# A minibinder against a Thiothrix DUF695 protein

The starting design is a 67-residue minibinder that lays a strand and a helix against its target, a DUF695 domain-containing protein from Thiothrix.

Target sequence: MSDNTSNPAEPVWTVVQQATADDGLHLLRVLDVGANFPFRNYPERFSLLWEFTELDAEGLPSAAELTRMKDFENALCAVMQADHAALLVMVFTEPAHREFIWLARNKSAFSNRLNTAESLGAKLPITLDHETDTQGEFYLSYATKVLERLKQKP

Starting binder: ERFRRFIIIILKSSERLSPDDLELLLRRLRRRLSPRGNVTLIITPVPRDRDDDGNIVYVYEIRIEFD

Backbone model:
């Protein structure tokens, strides 16, 4: 009688579409990691930058490219979550690229799992960057702004 | 202090919406609003509910902010 449907700690993703007068795509989605998230256990911040290569007539990524990004994200999340090697915490979508922000336990755990996920598909238009951030400062600078907007009243 | 206007819409769904679904929903909402100027759209899941038969109902808060 194992019950896998009673997991109350479901991830909470907040999505923000930026207020601009232009028609450009400006989206941020932020995972609410909770007030007690142990950033010190995930000190290695990785940025995966996916440069769009197939744009439609409106300047947006094609449906095919969106599907490839979704498949990549899902595959990578599955590999990282299996043993808590890393957590995807933010995704920026801009007119020319999408940037995935990961917090990882260590560099080799992230790199090895990324290589595994990449070997499952065609060559991907990604660039990897890394910086140690033991206090989660990059994530918190964005997440705090988003959460504070949700608390504002007229 | 600046006065801020916003609208809250509660969306209920029988299915959990993925982050990709939420992004698409916001883009479609912005097109329907056809705003001139700066409009910020925010969607976040809130505590889920149950219908009369006990089925889970997923609830989302949509915040539309006008400058």
């Amino acid at each position: 009688m194992s019950d896998n449907t009673s997991n109350p700690a479901e991830p909470v993703w907040t999505v923000v579409q930026q207020a601009t007068a232009d028609d450009g795509l400006h989206l941020l989605r932020v995972l609410d990691v909770g007030a007690n998230f142990p950033f010190r256990n995930y000190p290695e911040r990785f940025s995966l930058l996916w440069e769009f290569t197939e744009l439609d007539a409106e300047g947006l990524p094609s449906a095919a490219e969106l599907t490839r990004m979704k498949d990549f994200e899902n595959a990578l999340c599955a590999v990282m979550q299996a043993d808590h090697a890393a957590l995807l915490v933010m995704v920026f979508t801009e007119p020319a690229h999408r940037e995935f922000i990961w917090l990882a336990r260590n560099k080799s755990a992230f790199s090895n799992r990324l290589n595994t996920a990449e070997s499952l598909g065609a060559k991907l238009p990604i660039t990897l960057d890394h910086e140690t951030d033991t206090q989660g400062e990059f994530y918190l600078s964005y997440a705090t702004k988003v959460l504070e907007r949700l608390k504002q009243k007229p | 202090e600046r006065f801020r206007r916003f609208i809250i819409i509660i969306l209920k769904s029988s299915e959990r919406l993925s982050p990709d679904d939420l992004e698409l929903l916001l883009r479609r909402l912005r097109r329907r609003l056809s705003p001139r100027g700066n409009v910020t759209l925010i969607i976040t899941p809130v505590p889920r509910d149950r219908d009369d038969d006990g089925n889970i109902v997923y609830v989302y808060e949509i915040r539309i902010e006008f400058d």

The binder's second strand pairs with a target strand, L41 and I43 forming backbone hydrogen bonds with target Q17 and V15. From the binder's helix, L22 and L26 cover target V15, while E23 forms salt bridges with target R29 and R98.

Every structure and binding effect described here is computed, not measured. Each trial mutates the parent sequence, meaning the best binder so far.

## Trial 1

The mutations are G to S at position 37, a loop site without steady contact, and I to T at position 42, which rests against target V16 and R149. The binder is predicted to bind less readily. T42 keeps target V16 and trades R149 for L150. Its hydroxyl may suit this nonpolar patch poorly, though the serine could also contribute.

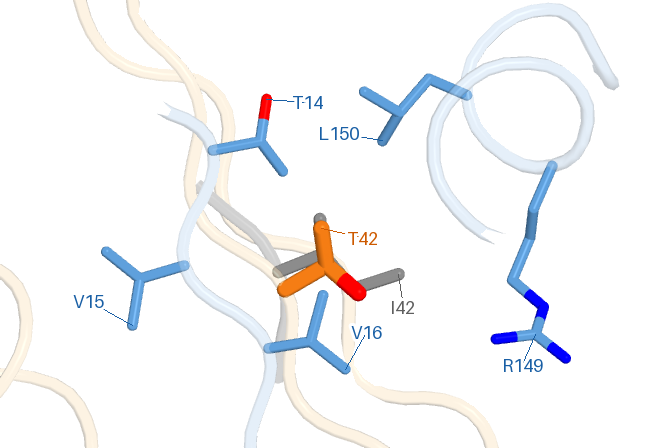
I to T at position 42 near target V16, R149 and L150, with the old side chain gray, the new orange and target residues blue. Only one of the repeated predictions is pictured each time, with dashes for its possible hydrogen bonds; the discussion ignores those that don't recur across predictions.

## Trial 2

L to I at position 22 and L to K at position 26 alter both helix leucines covering target V15. The predicted effect on binding is strongly unfavorable, and no reliable pose emerges. Burying lysine's charge is a plausible cause, as is placing a beta-branched isoleucine in the helix.

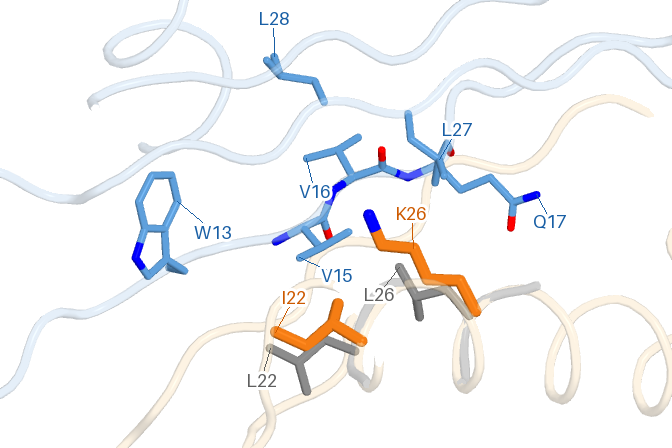
L to I at position 22 and L to K at position 26, overlaid on the parent's pose near target W13, V15 and Q17.

## Trial 3

E to A at position 23 removes the partner of target R29 and R98; E to P at position 65, in the third strand, removes that of target R149. The binder is expected to bind far less tightly. Its placement is uncertain, but lost charge pairing and a proline-distorted strand could both matter.

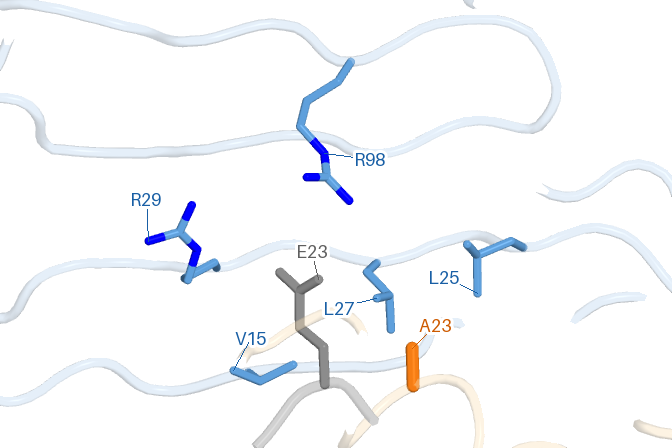
E to A at position 23, with target L27, R29 and R98.

## Trial 4

I to V at position 8, in the first strand, and G to P at position 37 change residues without steady target contacts. In the prediction, the binder now binds more readily, and both mutations enter the parent sequence. V8 meets target P154, while P37 grazes target A19. Proline may stiffen the loop, but the two contributions cannot be separated.

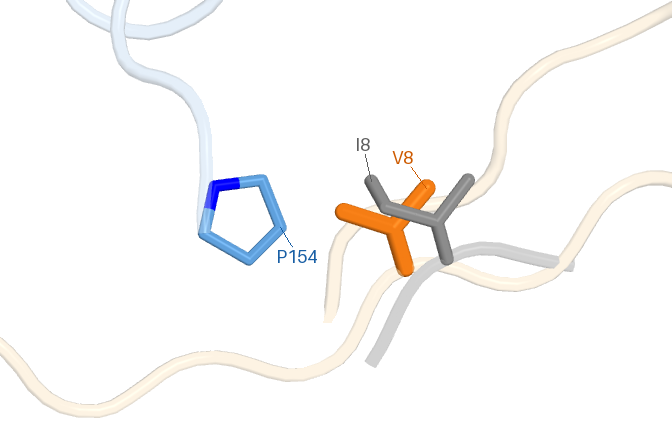
I to V at position 8, with target P154.

## Trial 5

L to M at position 22 changes a contact with target V15, and P to A at position 47 changes a second-strand residue with no steady partner. The computed effect is favorable, so both are carried forward. M22 reaches target W13 as well as V15, suggesting that a longer, flexible nonpolar chain fits better. A47 gains no contact.

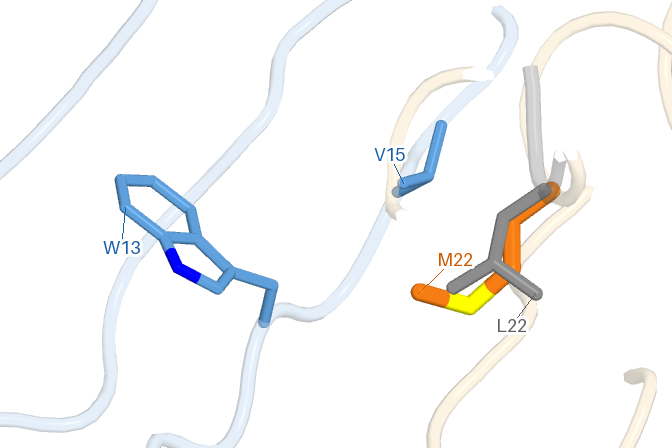
L to M at position 22, with target W13 and V15.

## Trial 6

E to Y at position 23 replaces the glutamate bridging target R29 and R98, and I to Q at position 43 alters the strand residue paired with target V15. Much weaker binding is expected. The pose shifts: Y23 lies against target L27 and L60, and Q43 against target V12. Losing both the salt bridges and a backbone hydrogen bond probably unseats the binder.

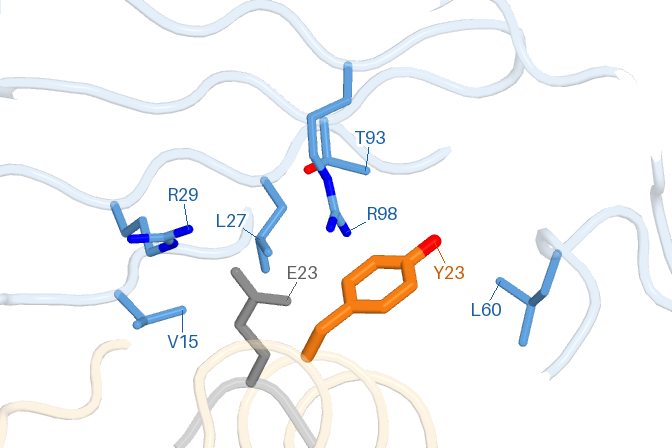
E to Y at position 23, with target L27, R29, L60 and R98.

## Trial 7

L to V at position 25, a helix site off the interface, accompanies E to L at position 65, which gives up a salt bridge with target R149. The modelled binder binds more readily, and both mutations join the parent sequence. L65 still lies against target R149, and binder I42 adds target L150. Nonpolar packing may be worth more here than an exposed ion pair.

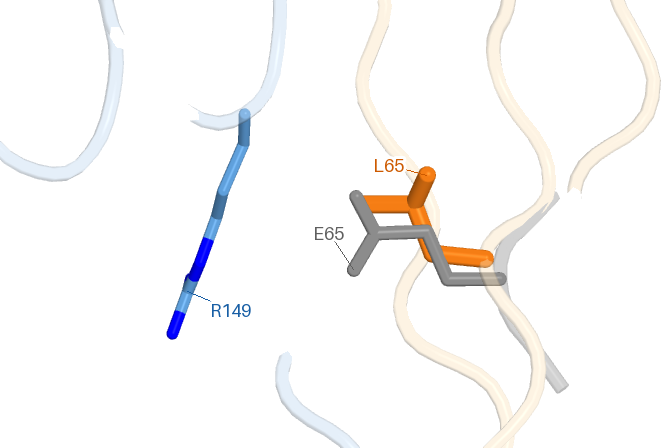
E to L at position 65, with target R149.

## Trial 8

F to V at position 6 shrinks a first-strand contact with target Q152, K153 and P154; M to R at position 22 brings charge to target W13 and V15. The predicted effect is strongly unfavorable. V6 retains only target P154. R22 bonds to target E10 and the W13 backbone, which may not repay the cost of stripping water from its charge beside V15.

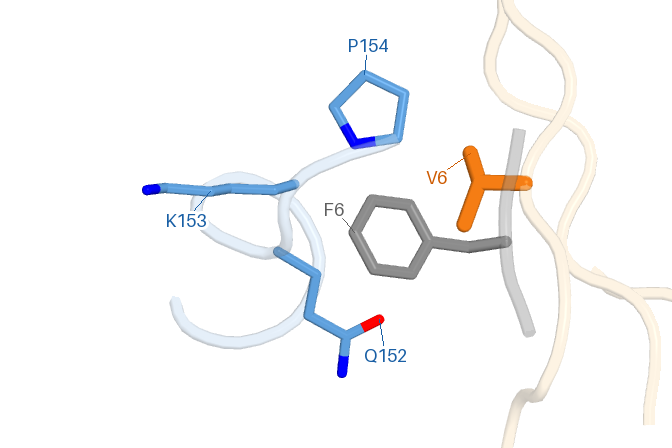
F to V at position 6, with target Q152, K153 and P154.

## Trial 9

V to I at position 46 and R to I at position 48 alter second-strand residues, of which only the arginine brushes the target, at N4. The binder is expected to bind about as tightly, so the parent sequence stays. Contacts scarcely change, suggesting that both sites are peripheral.

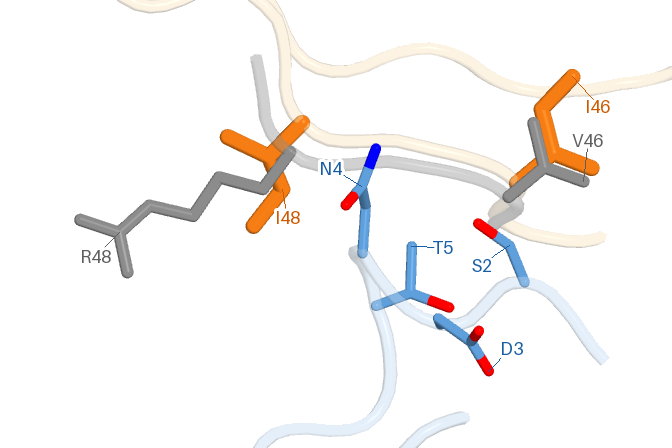
V to I at position 46 and R to I at position 48, with target D3 and N4.

## Trial 10

E to H at position 23 removes the acid facing target R29 and R98. R to N at position 30 shortens a helix residue touching target Q17 and the D22 backbone. The binder is predicted to bind far less readily. H23 meets target L25 and L27, and N30 hydrogen-bonds to target D23. Binder D20 also loses its salt bridges, so diminished charge pairing is a likely cause.

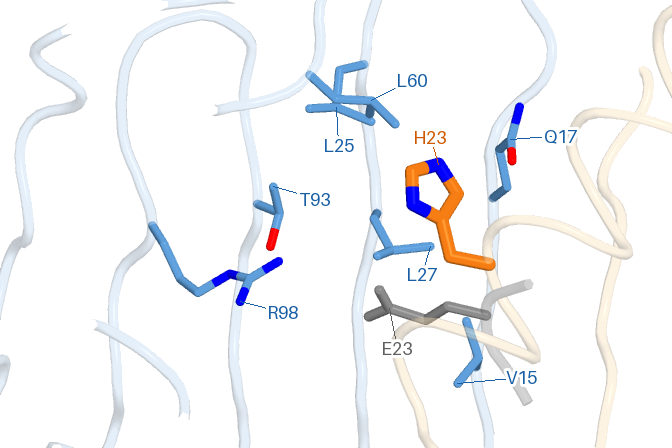
E to H at position 23, with target L25, L27 and R98.

## Trial 11

E to S at position 1, the chain's start, and V to I at position 57, in the third strand, involve no steady target contacts. The computed effect is essentially null, and neither is kept. Both new residues also stay off the interface.

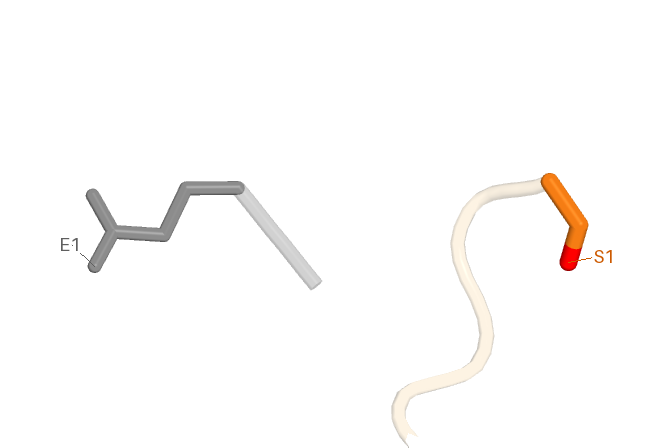
E to S at position 1, with the old binder overlaid on the new pose and no target residue nearby.

## Trial 12

F to V at position 6 returns, now with R to V at position 63, whose third-strand arginine hydrogen-bonds to the backbone of target L150 and Q152. Expected affinity is about the same, and the parent sequence stands. V6 touches target P154, and V63 touches target L150 and K153. This points to binder R22 as the main problem in trial 8, unless V63 compensates here.

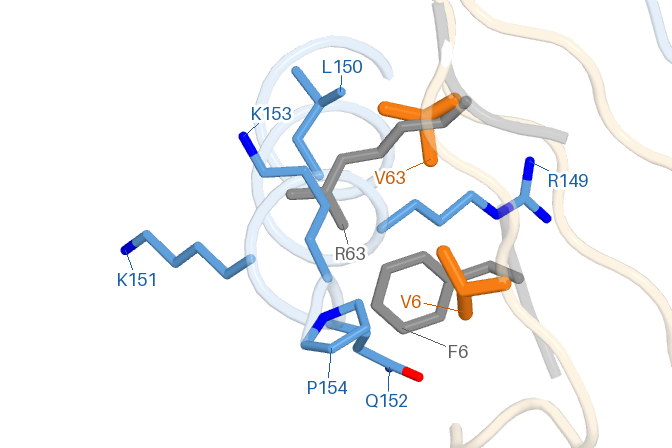
F to V at position 6 and R to V at position 63, with target R149 through P154.

## Trial 13

R to K at position 30 changes the contact with target Q17 and D22, and R to N at position 48 changes a glancing one with target N4. The binder is predicted to bind much as before; neither mutation is retained. K30 preserves both contacts and adds a hydrogen bond to target T20, apparently substituting well for arginine.

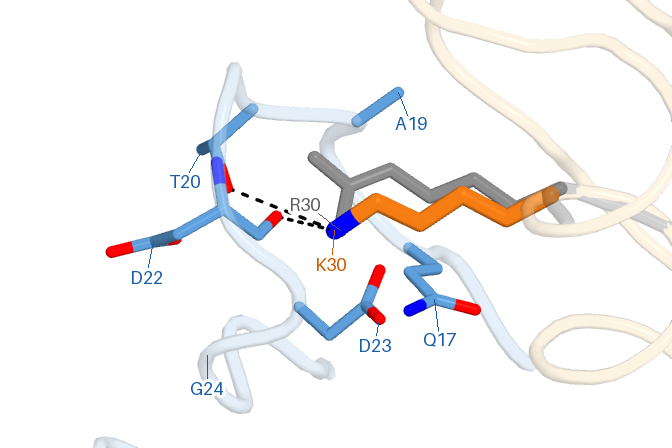
R to K at position 30, with target Q17, T20 and D22.

## Trial 14

F to I at position 3, a loop site off the interface, accompanies E to G at position 23, opposite target R29 and R98. The predicted effect is unfavorable. G23 only skims target V15 and L27. The missing salt bridges, and perhaps glycine's poor helix propensity, offer an explanation.

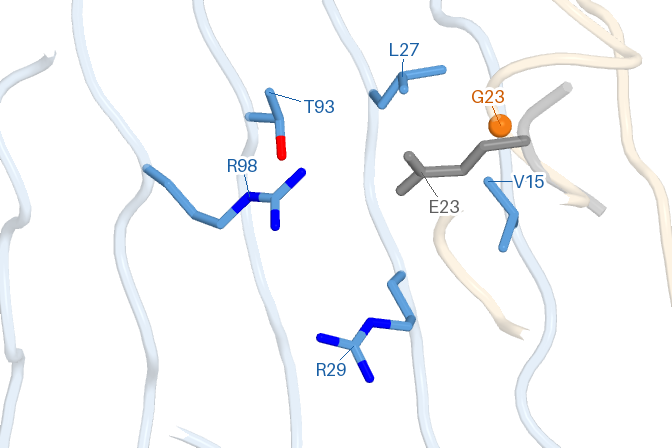
E to G at position 23, with target V15, L27, R29 and R98.

## Trial 15

F to W at position 3 enlarges a noncontacting residue, and E to K at position 61 reverses a third-strand charge grazing target L150. The binder is expected to bind less tightly. Neither site gains a partner, and although binder R30 loses its bond to target D22, the contacts give no clear explanation.

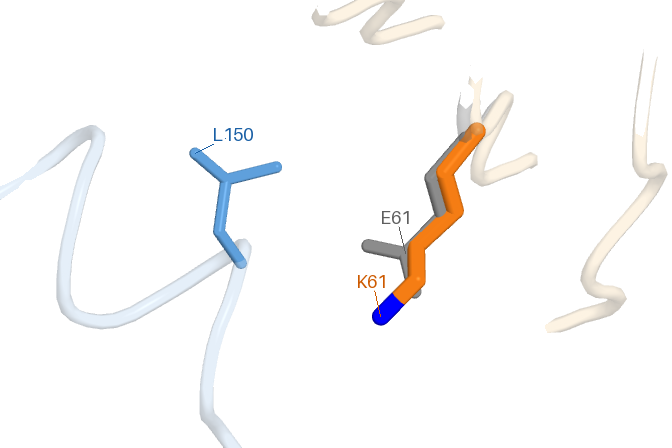
E to K at position 61, with target L150.

## Trial 16

E to Y at position 23 again replaces the partner of target R29 and R98, alongside N to E at position 38, a loop residue brushing target A19. The modelled binder binds far less readily. Y23 keeps only target L27, E38 has no steady contact, and binder D20 loses its salt bridges. An aromatic ring seems a poor substitute for the carboxylate.

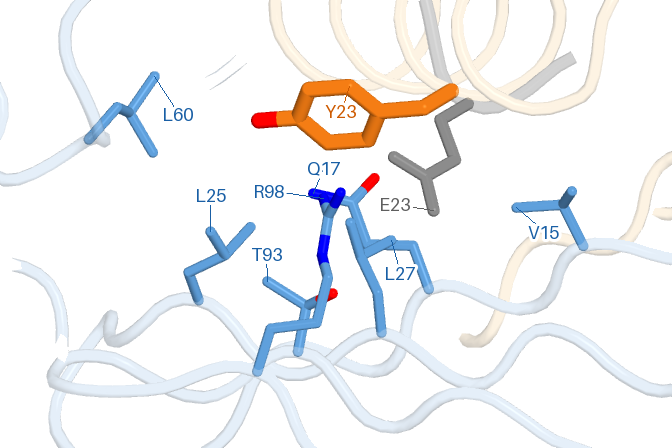
E to Y at position 23, with target L25, L27 and R98.

## Trial 17

N to G at position 38 and R to Q at position 48 change residues that lightly touch target A19 and N4, respectively. The computed effect is about null, leaving the parent sequence unchanged. G38 skims target A19 and Q48 skims target D3, contacts probably too faint to matter.

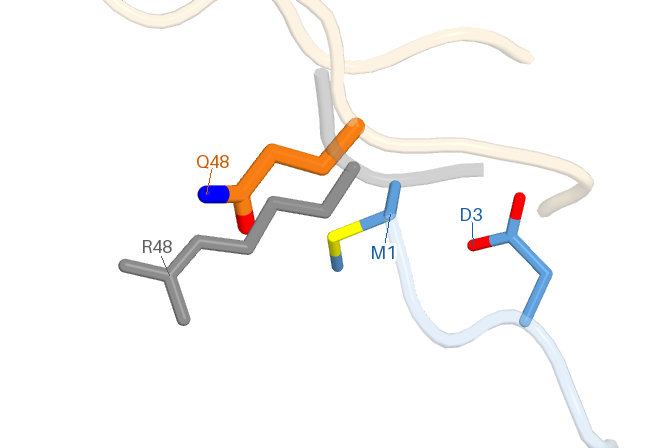
R to Q at position 48, with target M1 and D3.

## Trial 18

R to K at position 30, beside target Q17 and D22, comes with I to V at position 42, against target V16, R149 and L150. Binding is expected to be about as tight, and neither is adopted. K30 again reaches target T20, while V42 keeps target V16 and L150. Valine resembles threonine in shape, hinting that polarity mattered more than size in trial 1.

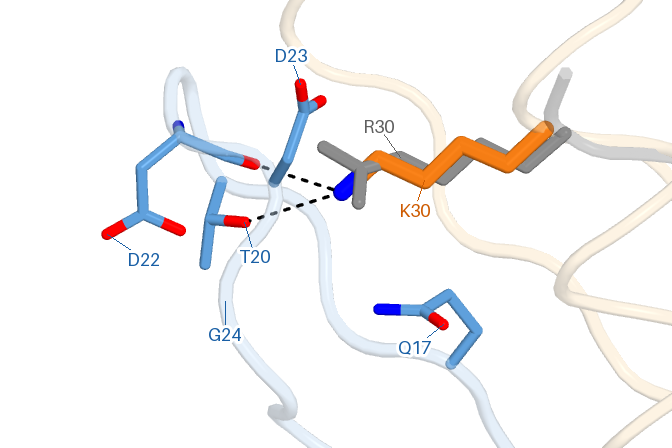
R to K at position 30, with target Q17, T20 and D22.

## Trial 19

F to W at position 6 enlarges the ring against target Q152, K153 and P154; R to K at position 27 alters a helix residue grazing target Q17, L25 and L60. The binder is predicted to bind less readily. W6 retains only target P154, K27 brushes target Q17, and binder L26 loses target V16. The bulkier ring may disturb the fit, though its effect is not isolated.

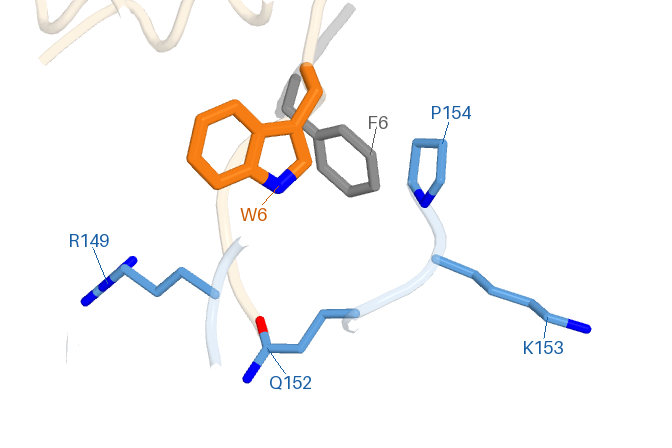
F to W at position 6, with target R149, Q152, K153 and P154.

## The final design and what the target favors

The best design is the parent sequence formed in trial 7, predicted to bind far better than the start. It carries V8, M22, V25, P37, A47 and L65.

Final binder: ERFRRFIVIILKSSERLSPDDMELVLRRLRRRLSPRPNVTLIITPVARDRDDDGNIVYVYEIRILFD

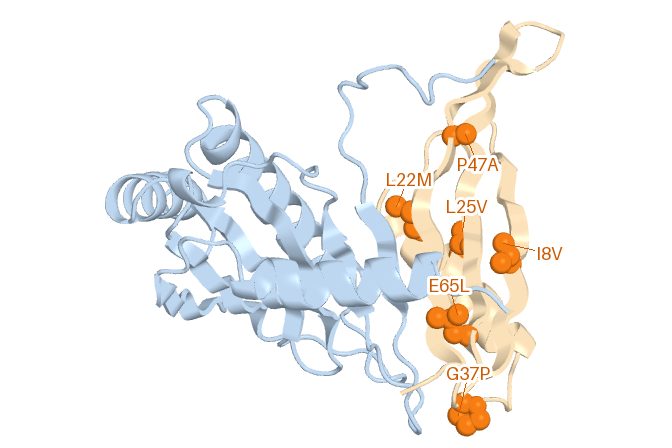
The final complex, with the target pale blue, the binder pale orange and the mutated side chains as orange spheres.

The predictions favor a binder whose L41 and I43 pair with the target strand at Q17 and V15, while nonpolar helix residues M22 and L26 cover target W13, V15 and V16. They consistently favor glutamate at binder position 23, facing target R29 and R98: every replacement fares worse, although each comes with a second mutation.

Near target R149 and L150, the predictions favor aliphatic side chains at binder positions 42 and 65. Binder position 30 accepts arginine or lysine, and position 6 suits phenylalanine, with valine tolerated alongside V63. The changes to avoid, on this paired evidence, are charge at positions 22 and 26, loss of the acid at 23, polar side chains at 42 and 43, proline at 65, and possibly extra bulk at 6.